The target surface covered by this binder is a greasy strip framed by charge. Helical leucine, alanine, methionine, isoleucine, phenylalanine and valine side chains form the strip, acidic residues and an arginine sit around it, and a leucine-proline loop closes one end.

The target is a cyclic nucleotide-binding/CBS domain-containing protein from Halorhodospira, possibly one domain of it: MCGTIDLERIRRERDEAIEAERQAREQRRVVAPLEEMIASGRVPHTVADLMNPNLVTLSGDTSVEDAMHLMRERRISSVVVQPTADDEEQGWGIMTQRDVISRVVSATKQPSQVRIAEAATRPLITVAEDTSLLDCAERMGSDNIRRMVVVDTQGRPIGIISDTDIFASVEQFGLPE

The starting minibinder has 73 residues: MKSSSSSSSTHQRYLRVLAQLFVNRFKDNAENGDSSEIRKRFERIFGKYPKDIDAYEKKLKEFEEKEEEAEEQ

The predicted pose of the binder on its target:
């Protein structure tokens, strides 16, 4: 069992890494929305205008160790967690760097032995892409939510927005008139 | 000479929302030990709107009153 090279597992892990890199390349090719608005002189008004489209979705079977490596490589602080067949009922979730620290590292668990489905927060807290920034921020404030996954009209995750993004927008553009 | 100031209802609503976001972050950071970065961000934003610091203080005061009322019940 241990010590035998599992060529199929190695190939699968490599294919997953290649797909993750392809997705990262596509996201880097998309001009960051805030930078685009600065260049054009437009002020952001909706969640879609400000969200970070650098969204990574991983299978819940992914180890925390592998997710941590990906988060470091992509310079992202969270990943969307897709449910597995074993936990479809719990639905989609999100795992943050803070979740890893508190639920895995501080609990003295081995990150290679924990699946991200076990460390994720569920249910996924979402916001529609056409929601105004003010309404989004108001929901964050009222419900003490620090980040939300942005979804399109079909409910598909397309980005992440946080209160830090709200703060950065106000610092850059001031308050809307 | 300028005799009064006013802001749109959207402008003031946004400031109140921002104040709530900062209250939430200050509360979280006080429990987790490091509030220096969020304090600097607060000062950068509310330094541009100095009279609206009252909105932040009002929101914090309302929060403290709700906590006191809940504990007494």

All structures and binding effects described here are computed predictions, not laboratory results.

On the target, Leu133, Leu134, Ala137, Met140, Ile166, Phe167 and Val170 supply the nonpolar strip. Asp135, Glu138, Asp163, Glu171 and Arg146 supply charge, and Leu175 and Pro176 lie in the loop. The binder's helix 1 covers most of this, while helix 2 reaches Phe167, Val170 and Glu171. Every substitution below is in the binder, and each variant is compared with the template, the best design so far.

## Variant 1: Leu21 to Ile, Arg25 to Asn, Asp28 to Glu

All three sites are on helix 1. Leu21 packs against target Met140, Asp163 and Phe167. Arg25 forms a salt bridge with Asp163 but sits close to the like-charged Arg146. Asp28 lies only loosely near Asn144 and Arg146.

Predicted affinity is lower, and the template stays. Ile21 keeps its old contacts and adds Ala137, Asn25 hydrogen-bonds to Arg146 and Asp163, and Glu28 gains a salt bridge with Arg146. These contacts look serviceable, so they do not explain the drop.

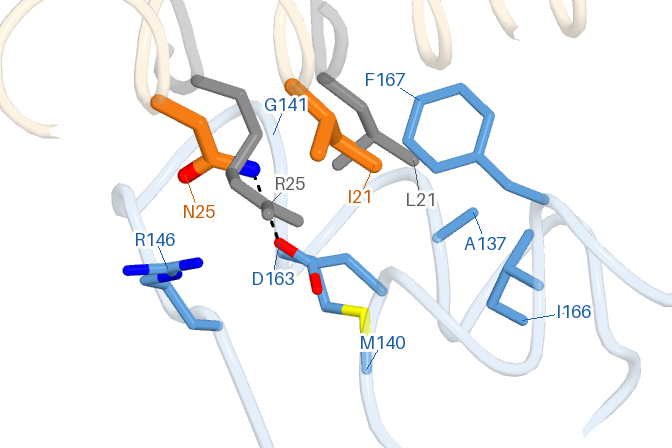
Leu21 to Ile and Arg25 to Asn near target Met140, Arg146, Asp163 and Phe167, with the old side chains gray, the new ones orange and the target blue. Each close-up shows one of several predicted models, with close polar atoms joined by dashes; the text counts only contacts that most of the models share.

## Variant 2: Arg13 to Ile, Tyr14 to Arg

Arg13 packs on target Leu134 and forms salt bridges with Asp135 and Glu138. Its neighbor Tyr14 rests on Leu134, Leu175 and Pro176.

The variant scores far below the template, which is kept. The model cannot place this binder with confidence, so no new contacts can be read. A likely reason is that the pair swaps character: a nonpolar residue now sits by the acids, and a charged one by the greasy patch.

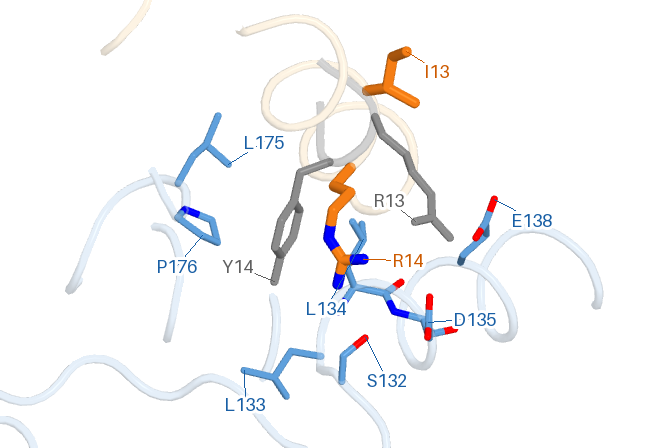
Arg13 to Ile and Tyr14 to Arg, laid onto the earlier design's pose, near target Leu134, Asp135, Glu138, Leu175 and Pro176.

## Variant 3: Arg13 to Lys, Arg41 to Phe

Arg13 has the acidic partners just described. Arg41, on helix 2, packs on target Phe167 and Glu171 and forms a salt bridge with Glu171.

Predicted affinity again falls below the template's, so nothing carries forward. Lys13 keeps Leu134 and the Glu138 salt bridge but loses the one to Asp135. Phe41 still packs on Phe167 and Glu171, yet it has no charge to pair with Glu171. Lost charge pairing at either site may account for the result.

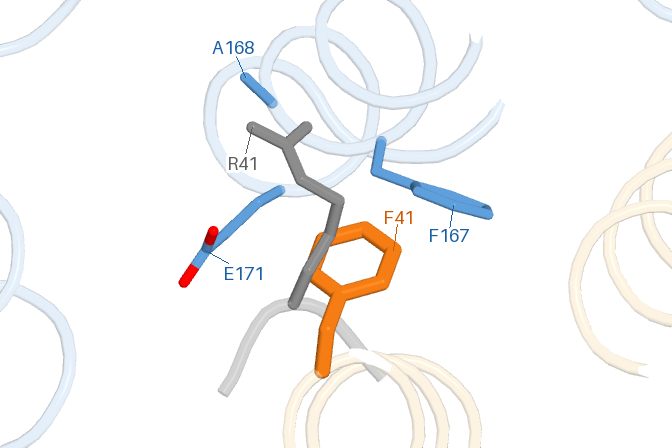
Arg41 to Phe near target Phe167 and Glu171, with the old binder laid onto the new pose.

## Variant 4: Tyr14 to Trp, Arg25 to Leu, Asp28 to Glu

Tyr14 packs on Leu134, Leu175 and Pro176. Arg25 bridges to Asp163 beside Arg146, and Asp28 has little contact.

This variant scores above the template and replaces it. Trp14 now reaches Leu133, Leu134, Ala137, Ile166, Leu175 and Pro176, and also hydrogen-bonds to the backbone of Pro176. Leu25 packs on Arg146 and Phe167, while Glu28 forms salt bridges with Arg98 and Arg146. The larger aromatic ring probably helps by covering more nonpolar surface, though three substitutions share the credit.

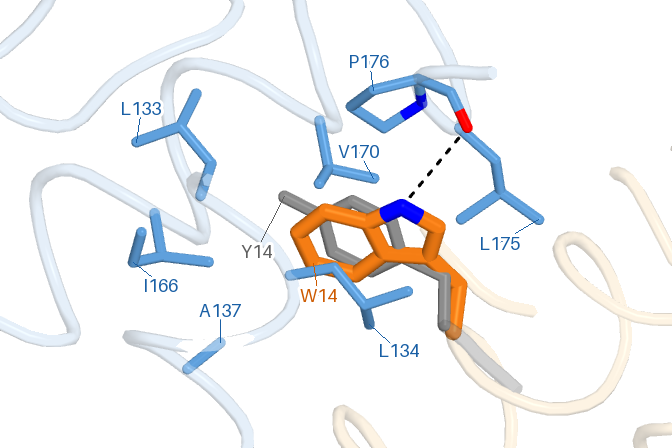
Tyr14 to Trp near target Leu133, Leu134, Ala137, Ile166, Leu175 and Pro176.

## Variant 5: Val17 to Ala, Leu21 to Met, Lys48 to Phe

Val17 packs on target Leu134, Ala137 and Glu138. In the new template Leu21 touches Met140 and Phe167, and Lys48, in a loop, hydrogen-bonds to the backbone of Glu171.

Predicted affinity is essentially unchanged, and the template remains. Ala17 loses Leu134, while Met21 adds Ala137, Asp163 and Ile166. Phe48 finds no steady partner. Perhaps the longer Met offsets the smaller Ala, but the combination cannot prove it.

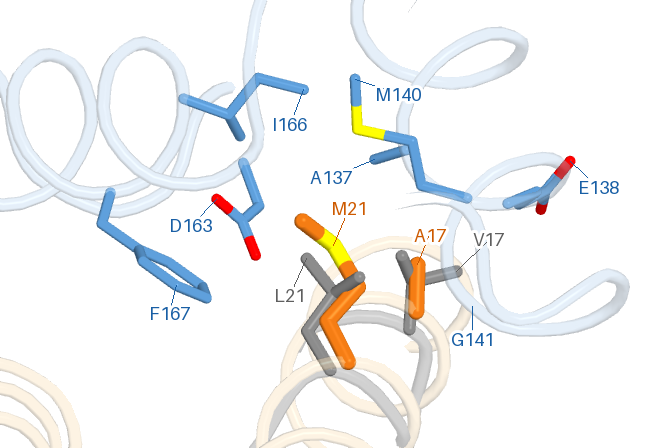
Val17 to Ala and Leu21 to Met near target Ala137, Glu138, Met140, Ile166 and Phe167.

## Variant 6: Trp14 to Asp, Ile45 to Asn, Lys48 to Tyr

Trp14 spans the nonpolar patch from Leu133 to Pro176. Ile45, on helix 2, packs on Phe167, Val170 and Glu171, and Lys48 holds the backbone of Glu171.

The variant lands far below the template, which stands. There is no confident placement from which to read contacts. The likely problem is polarity: Asp14 and Asn45 put polar groups where the target offers mostly greasy side chains.

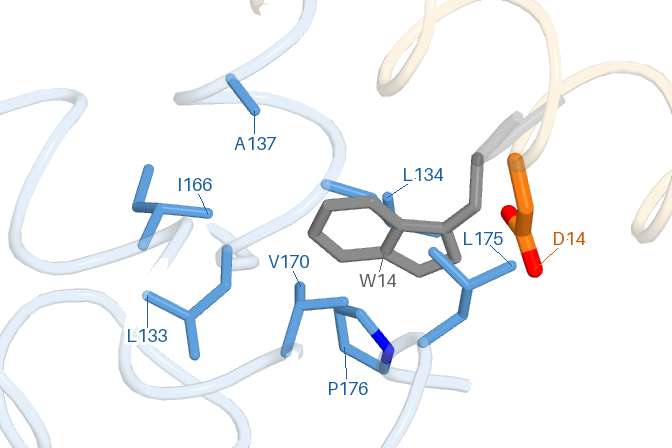
Trp14 to Asp near target Leu133, Leu134, Ala137, Ile166, Leu175 and Pro176.

## Variant 7: Thr10 to Arg, Leu21 to Met

Thr10, near the start of helix 1, packs on target Glu177. Leu21 packs on Met140 and Phe167.

The score is level with the template's, and neither substitution is adopted. Arg10 adds contact with Leu134 while keeping Glu177, and Met21 adds Ala137 and Asp163. More contact brings no predicted gain here, and the contacts do not say why.

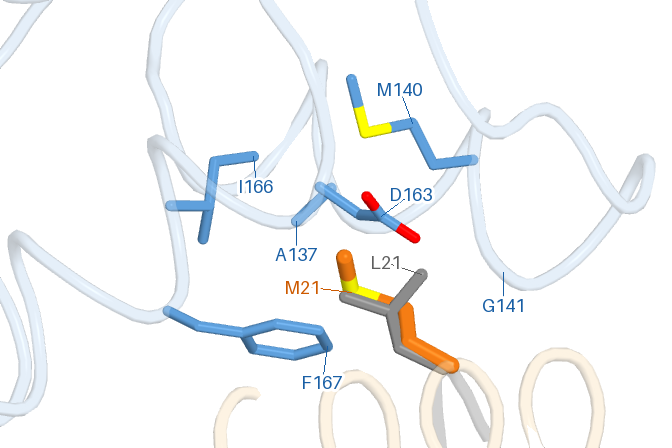
Leu21 to Met near target Ala137, Met140, Asp163 and Phe167.

## Variant 8: Leu15 to Ile, Leu25 to Asn, Tyr49 to Arg

Leu15 and Tyr49 both pack on target Leu175, one from helix 1 and the other from a loop. Leu25 packs on Arg146 and Phe167.

Predicted affinity is lower, so the template holds. Ile15 keeps Leu175, and Asn25 hydrogen-bonds to Arg146 and Asp163. Arg49 has no steady contact, and Lys48 loses its hydrogen bond to Glu171. The loosened loop contacts are one possible cause.

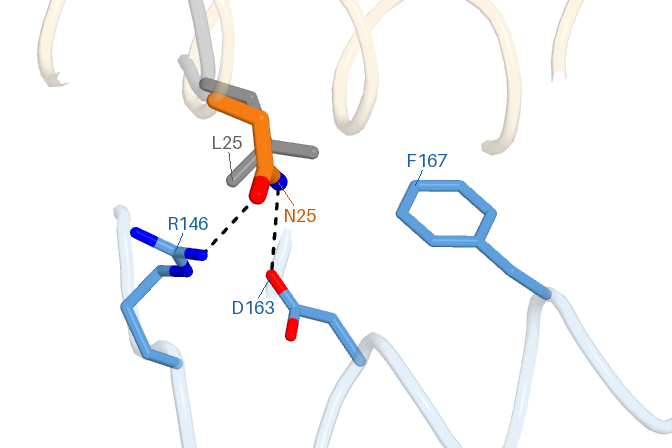
Leu25 to Asn near target Arg146, Asp163 and Phe167.

## Variant 9: Leu25 to Asn, Tyr49 to Pro

The same two template residues are at stake: Leu25 against Arg146 and Phe167, and Tyr49 against Leu175.

Here the variant scores above the template and becomes the new one. Asn25 again hydrogen-bonds to Arg146 and Asp163. Pro49 touches nothing steadily, and the Lys48 hydrogen bond is lost, but Arg16 gains a salt bridge with Glu138. A polar Asn plausibly suits the charged pair, although it also appears in variant 8, so the gain cannot be assigned to it alone.

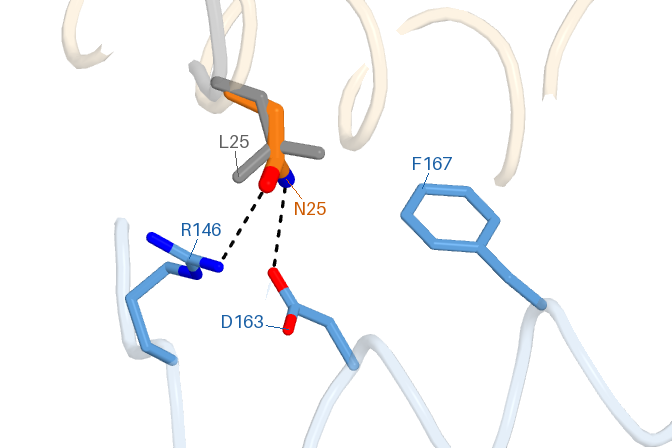
Leu25 to Asn near target Arg146, Asp163 and Phe167, in the variant that also carries Tyr49 to Pro.

## Variant 10: Val17 to Ala, Leu21 to Met, Ser36 to Thr

Val17 packs on Leu134, Ala137 and Glu138, and Leu21 on Met140 and Phe167. Ser36, on helix 2, has no steady target contact.

Predicted affinity drops below the template's, which is retained. Ala17 loses Leu134, Met21 gains Ala137, Asp163 and Ile166, and Thr36 remains without contact. The smaller Ala may leave nonpolar surface less covered, though the same pair at 17 and 21 is neutral in variant 5.

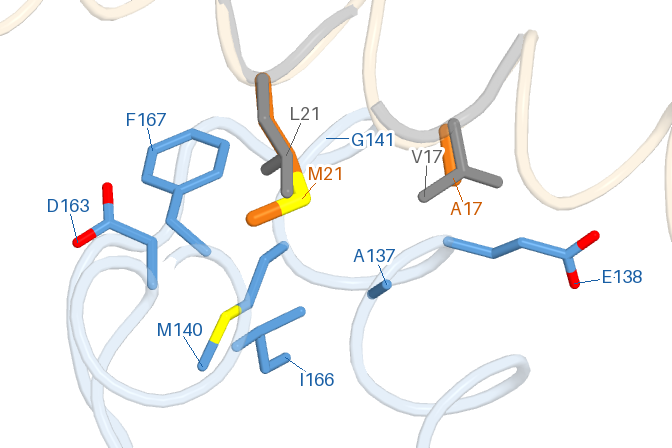
Val17 to Ala and Leu21 to Met near target Ala137, Glu138, Met140, Asp163 and Ile166.

## Variant 11: Leu21 to Met, Lys27 to Glu

Leu21 has its usual partners, Met140 and Phe167. Lys27, farther along helix 1, has no steady contact with the target.

The predicted loss is large, and the template is unchanged. Met21 touches Ala137, Asp163 and Phe167 but not Met140. Glu27 makes no steady contact, while Arg16 loses its salt bridge with Glu138. Since Met21 is neutral in variant 7, suspicion falls on the charge reversal at 27, but the contacts do not show how it would act.

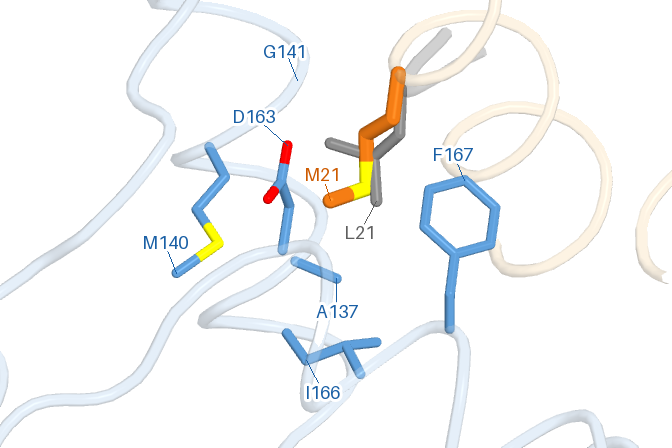
Leu21 to Met near target Ala137, Met140, Asp163 and Phe167.

## Variant 12: Thr10 to Arg, Glu65 to Ala

Thr10 now makes only light contact with target Leu134 and Glu177. Glu65, on helix 3, lies away from the interface.

Predicted affinity is about equal to the template's, so the template continues. Arg10 packs on both Leu134 and Glu177, and Ala65 still touches nothing. The extra reach at the interface's edge seems to add little.

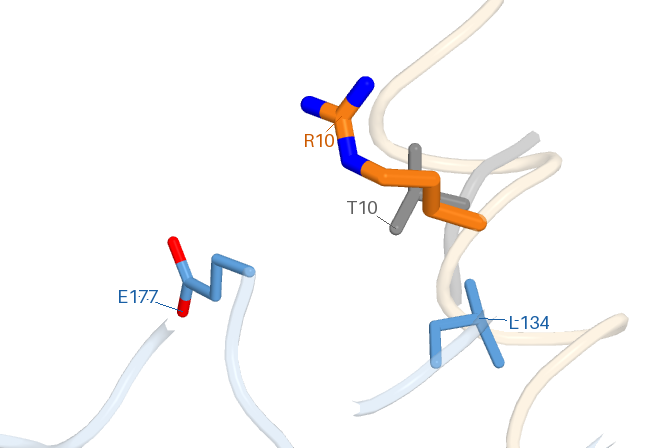
Thr10 to Arg near target Leu134 and Glu177.

## Variant 13: Thr10 to Arg, Gln12 to Tyr, Leu21 to Met

Thr10 brushes Leu134 and Glu177, Gln12 has no steady contact, and Leu21 packs on Met140 and Phe167.

Once more the score matches the template's, and nothing is carried forward. Arg10 packs on Leu134 and Glu177, and Tyr12 stays without contact. Met21 trades Met140 for Ala137, Asp163 and Ile166. One nonpolar side chain replacing another at 21 may explain the small effect.

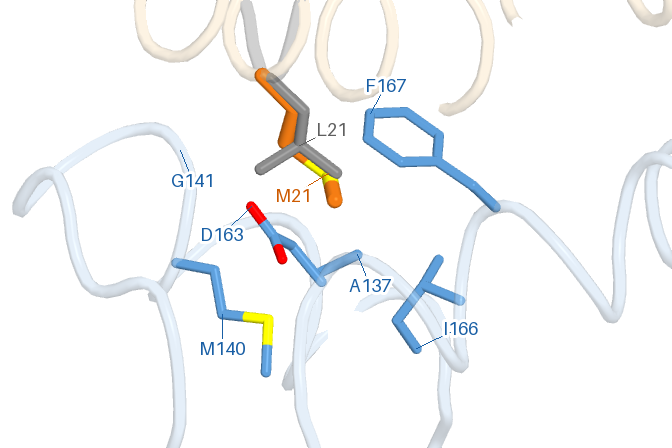
Leu21 to Met near target Ala137, Met140, Asp163, Ile166 and Phe167.

## Variant 14: Leu18 to Glu, Phe22 to Met, Asn24 to Asp

Leu18 packs on target Phe167 and Val170, and Phe22 also meets Phe167. Asn24 hydrogen-bonds to the backbone of Gly141 and packs on Asn144.

The variant scores far below the template, which survives. Its pose is too uncertain to yield contacts. Placing the charge of Glu18 against Phe167 and Val170 is a probable cause, but the other two changes may contribute.

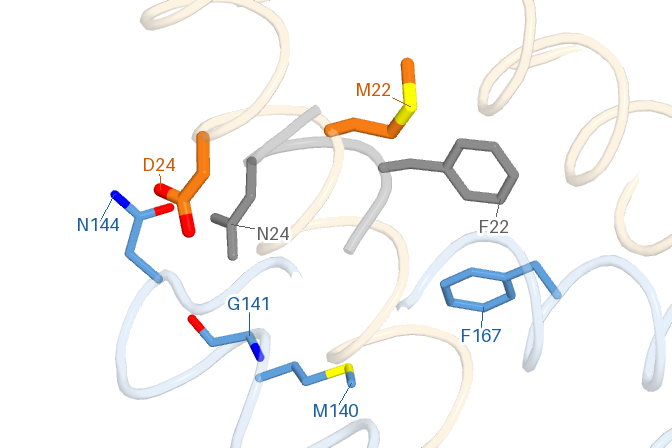
Phe22 to Met and Asn24 to Asp near target Met140, Gly141, Asn144 and Phe167.

## Variant 15: Leu21 to Gly, Asn24 to Asp, Arg44 to Phe

Leu21 packs on Met140 and Phe167, Asn24 holds the Gly141 backbone, and Arg44, on helix 2, packs on Glu171.

Predicted affinity is much lower, and the template stays in place. Again the model offers no reliable placement. Gly21 has no side chain to cover Met140 and Phe167, which likely hurts, though the three effects cannot be separated.

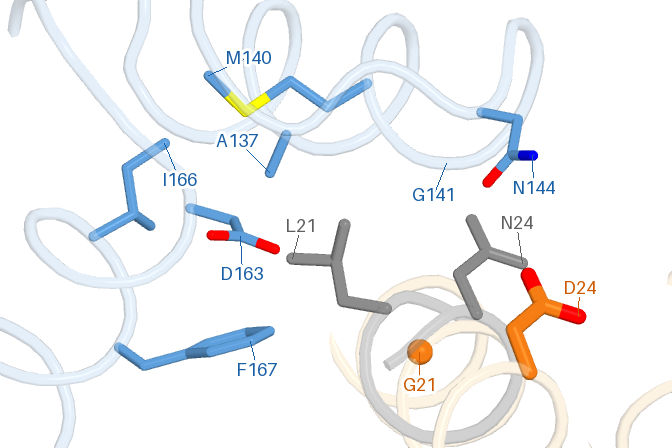
Leu21 to Gly and Asn24 to Asp near target Met140, Gly141, Asn144 and Phe167.

## Variant 16: His11 to Glu, Val17 to Ala

His11 packs on target Leu175 in the loop. Val17 packs on Leu134, Ala137 and Glu138.

This one scores below the template, which is kept. Glu11 has only slight contact with Leu175, and Ala17 loses Leu134. Both changes reduce nonpolar contact, a reasonable explanation for the drop.

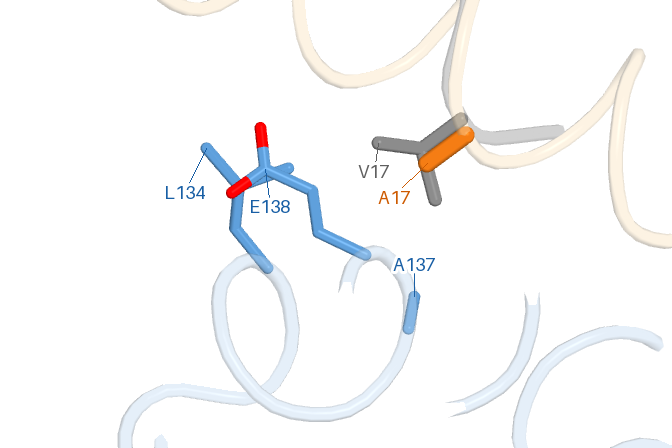
Val17 to Ala near target Leu134, Ala137 and Glu138.

## Variant 17: Arg41 to Asn, Arg44 to Lys

Arg41 packs on Phe167 and forms a salt bridge with Glu171. Arg44 packs on that same glutamate.

Predicted affinity is lower, leaving the template as it was. Asn41 still packs on Phe167 but, being neutral, cannot replace the salt bridge. Lys44 forms one with Glu171 instead, which evidently does not make up the difference in the model.

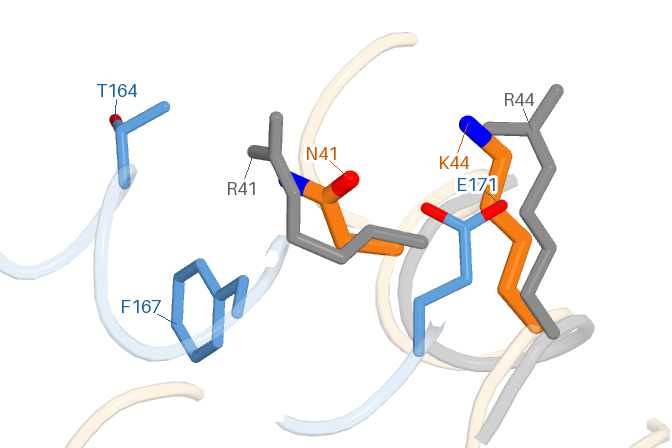
Arg41 to Asn and Arg44 to Lys near target Thr164, Phe167 and Glu171.

## Variant 18: Trp14 to Ile, Arg16 to Lys

Trp14 packs on Leu133, Leu134, Ala137, Ile166, Leu175 and Pro176. Arg16 packs on Glu138 and forms a salt bridge with it.

The variant falls far below the template. Ile14 keeps only Leu134 and Pro176, and Lys16 has no steady contact. Ile is nonpolar but much smaller than Trp, so lost coverage is a likely cause, together with the missing salt bridge.

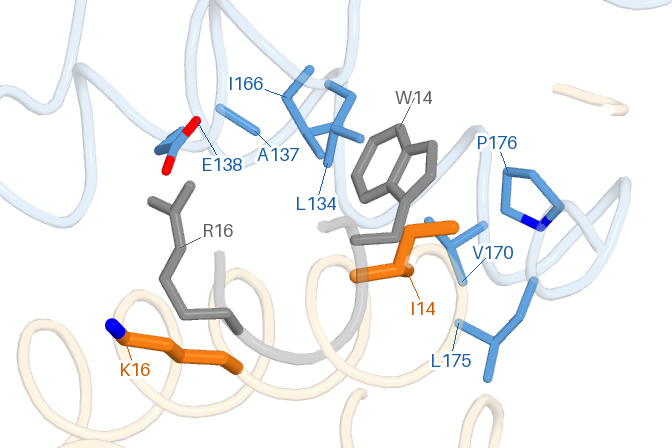
Trp14 to Ile and Arg16 to Lys near target Leu134, Ala137, Glu138, Ile166, Leu175 and Pro176.

## The final design

The best predicted design is the template set by variant 9. It differs from the start by Tyr14 to Trp, Arg25 to Asn, Asp28 to Glu and Tyr49 to Pro, and its predicted affinity is far higher.

The final sequence: MKSSSSSSSTHQRWLRVLAQLFVNNFKENAENGDSSEIRKRFERIFGKPPKDIDAYEKKLKEFEEKEEEAEEQ

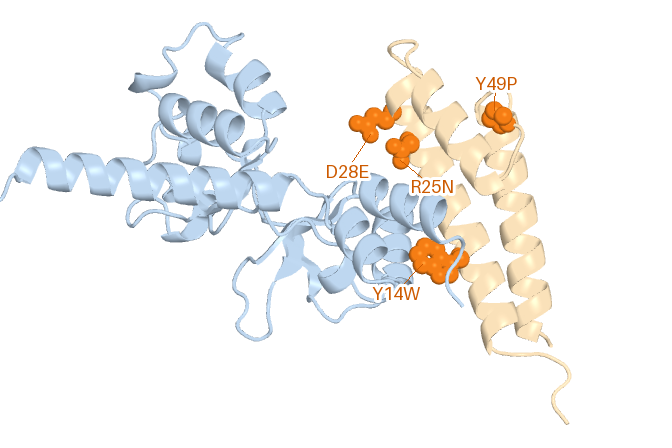
The whole final complex, with the target pale blue, the binder pale orange and the side chains that differ from the start as orange spheres.

## What this target wants from a binder

The predictions favor a broad nonpolar face on helix 1. Position 14 is its anchor: Trp is in the best design, while variants with Arg, Asp or Ile there all score far lower, always alongside other changes. Leu18 and Leu21 cover the area around Phe167. Met at 21 is tolerated in several combinations but never brings a gain, and the variants with Glu at 18 or Gly at 21 fare very badly. Val at 17 looks safer than Ala, which is at best neutral.

Around that face, charge should be complementary. Arg13 and Arg16 suit the acidic Asp135 and Glu138, and Arg41 suits Glu171. Glu28 can pair with Arg146, and Asn25 can hydrogen-bond to both Arg146 and Asp163, though Asn25 appears in weaker variants too. Asn24 is best left alone, since both variants with Asp there score far lower, if never in isolation.

What to avoid is charge or lost bulk against the greasy strip, and neutral replacements for the arginines that face acids. Contact alone is not a sufficient guide: Arg10 adds it without a predicted benefit, while Pro49 gives it up in a variant that improves.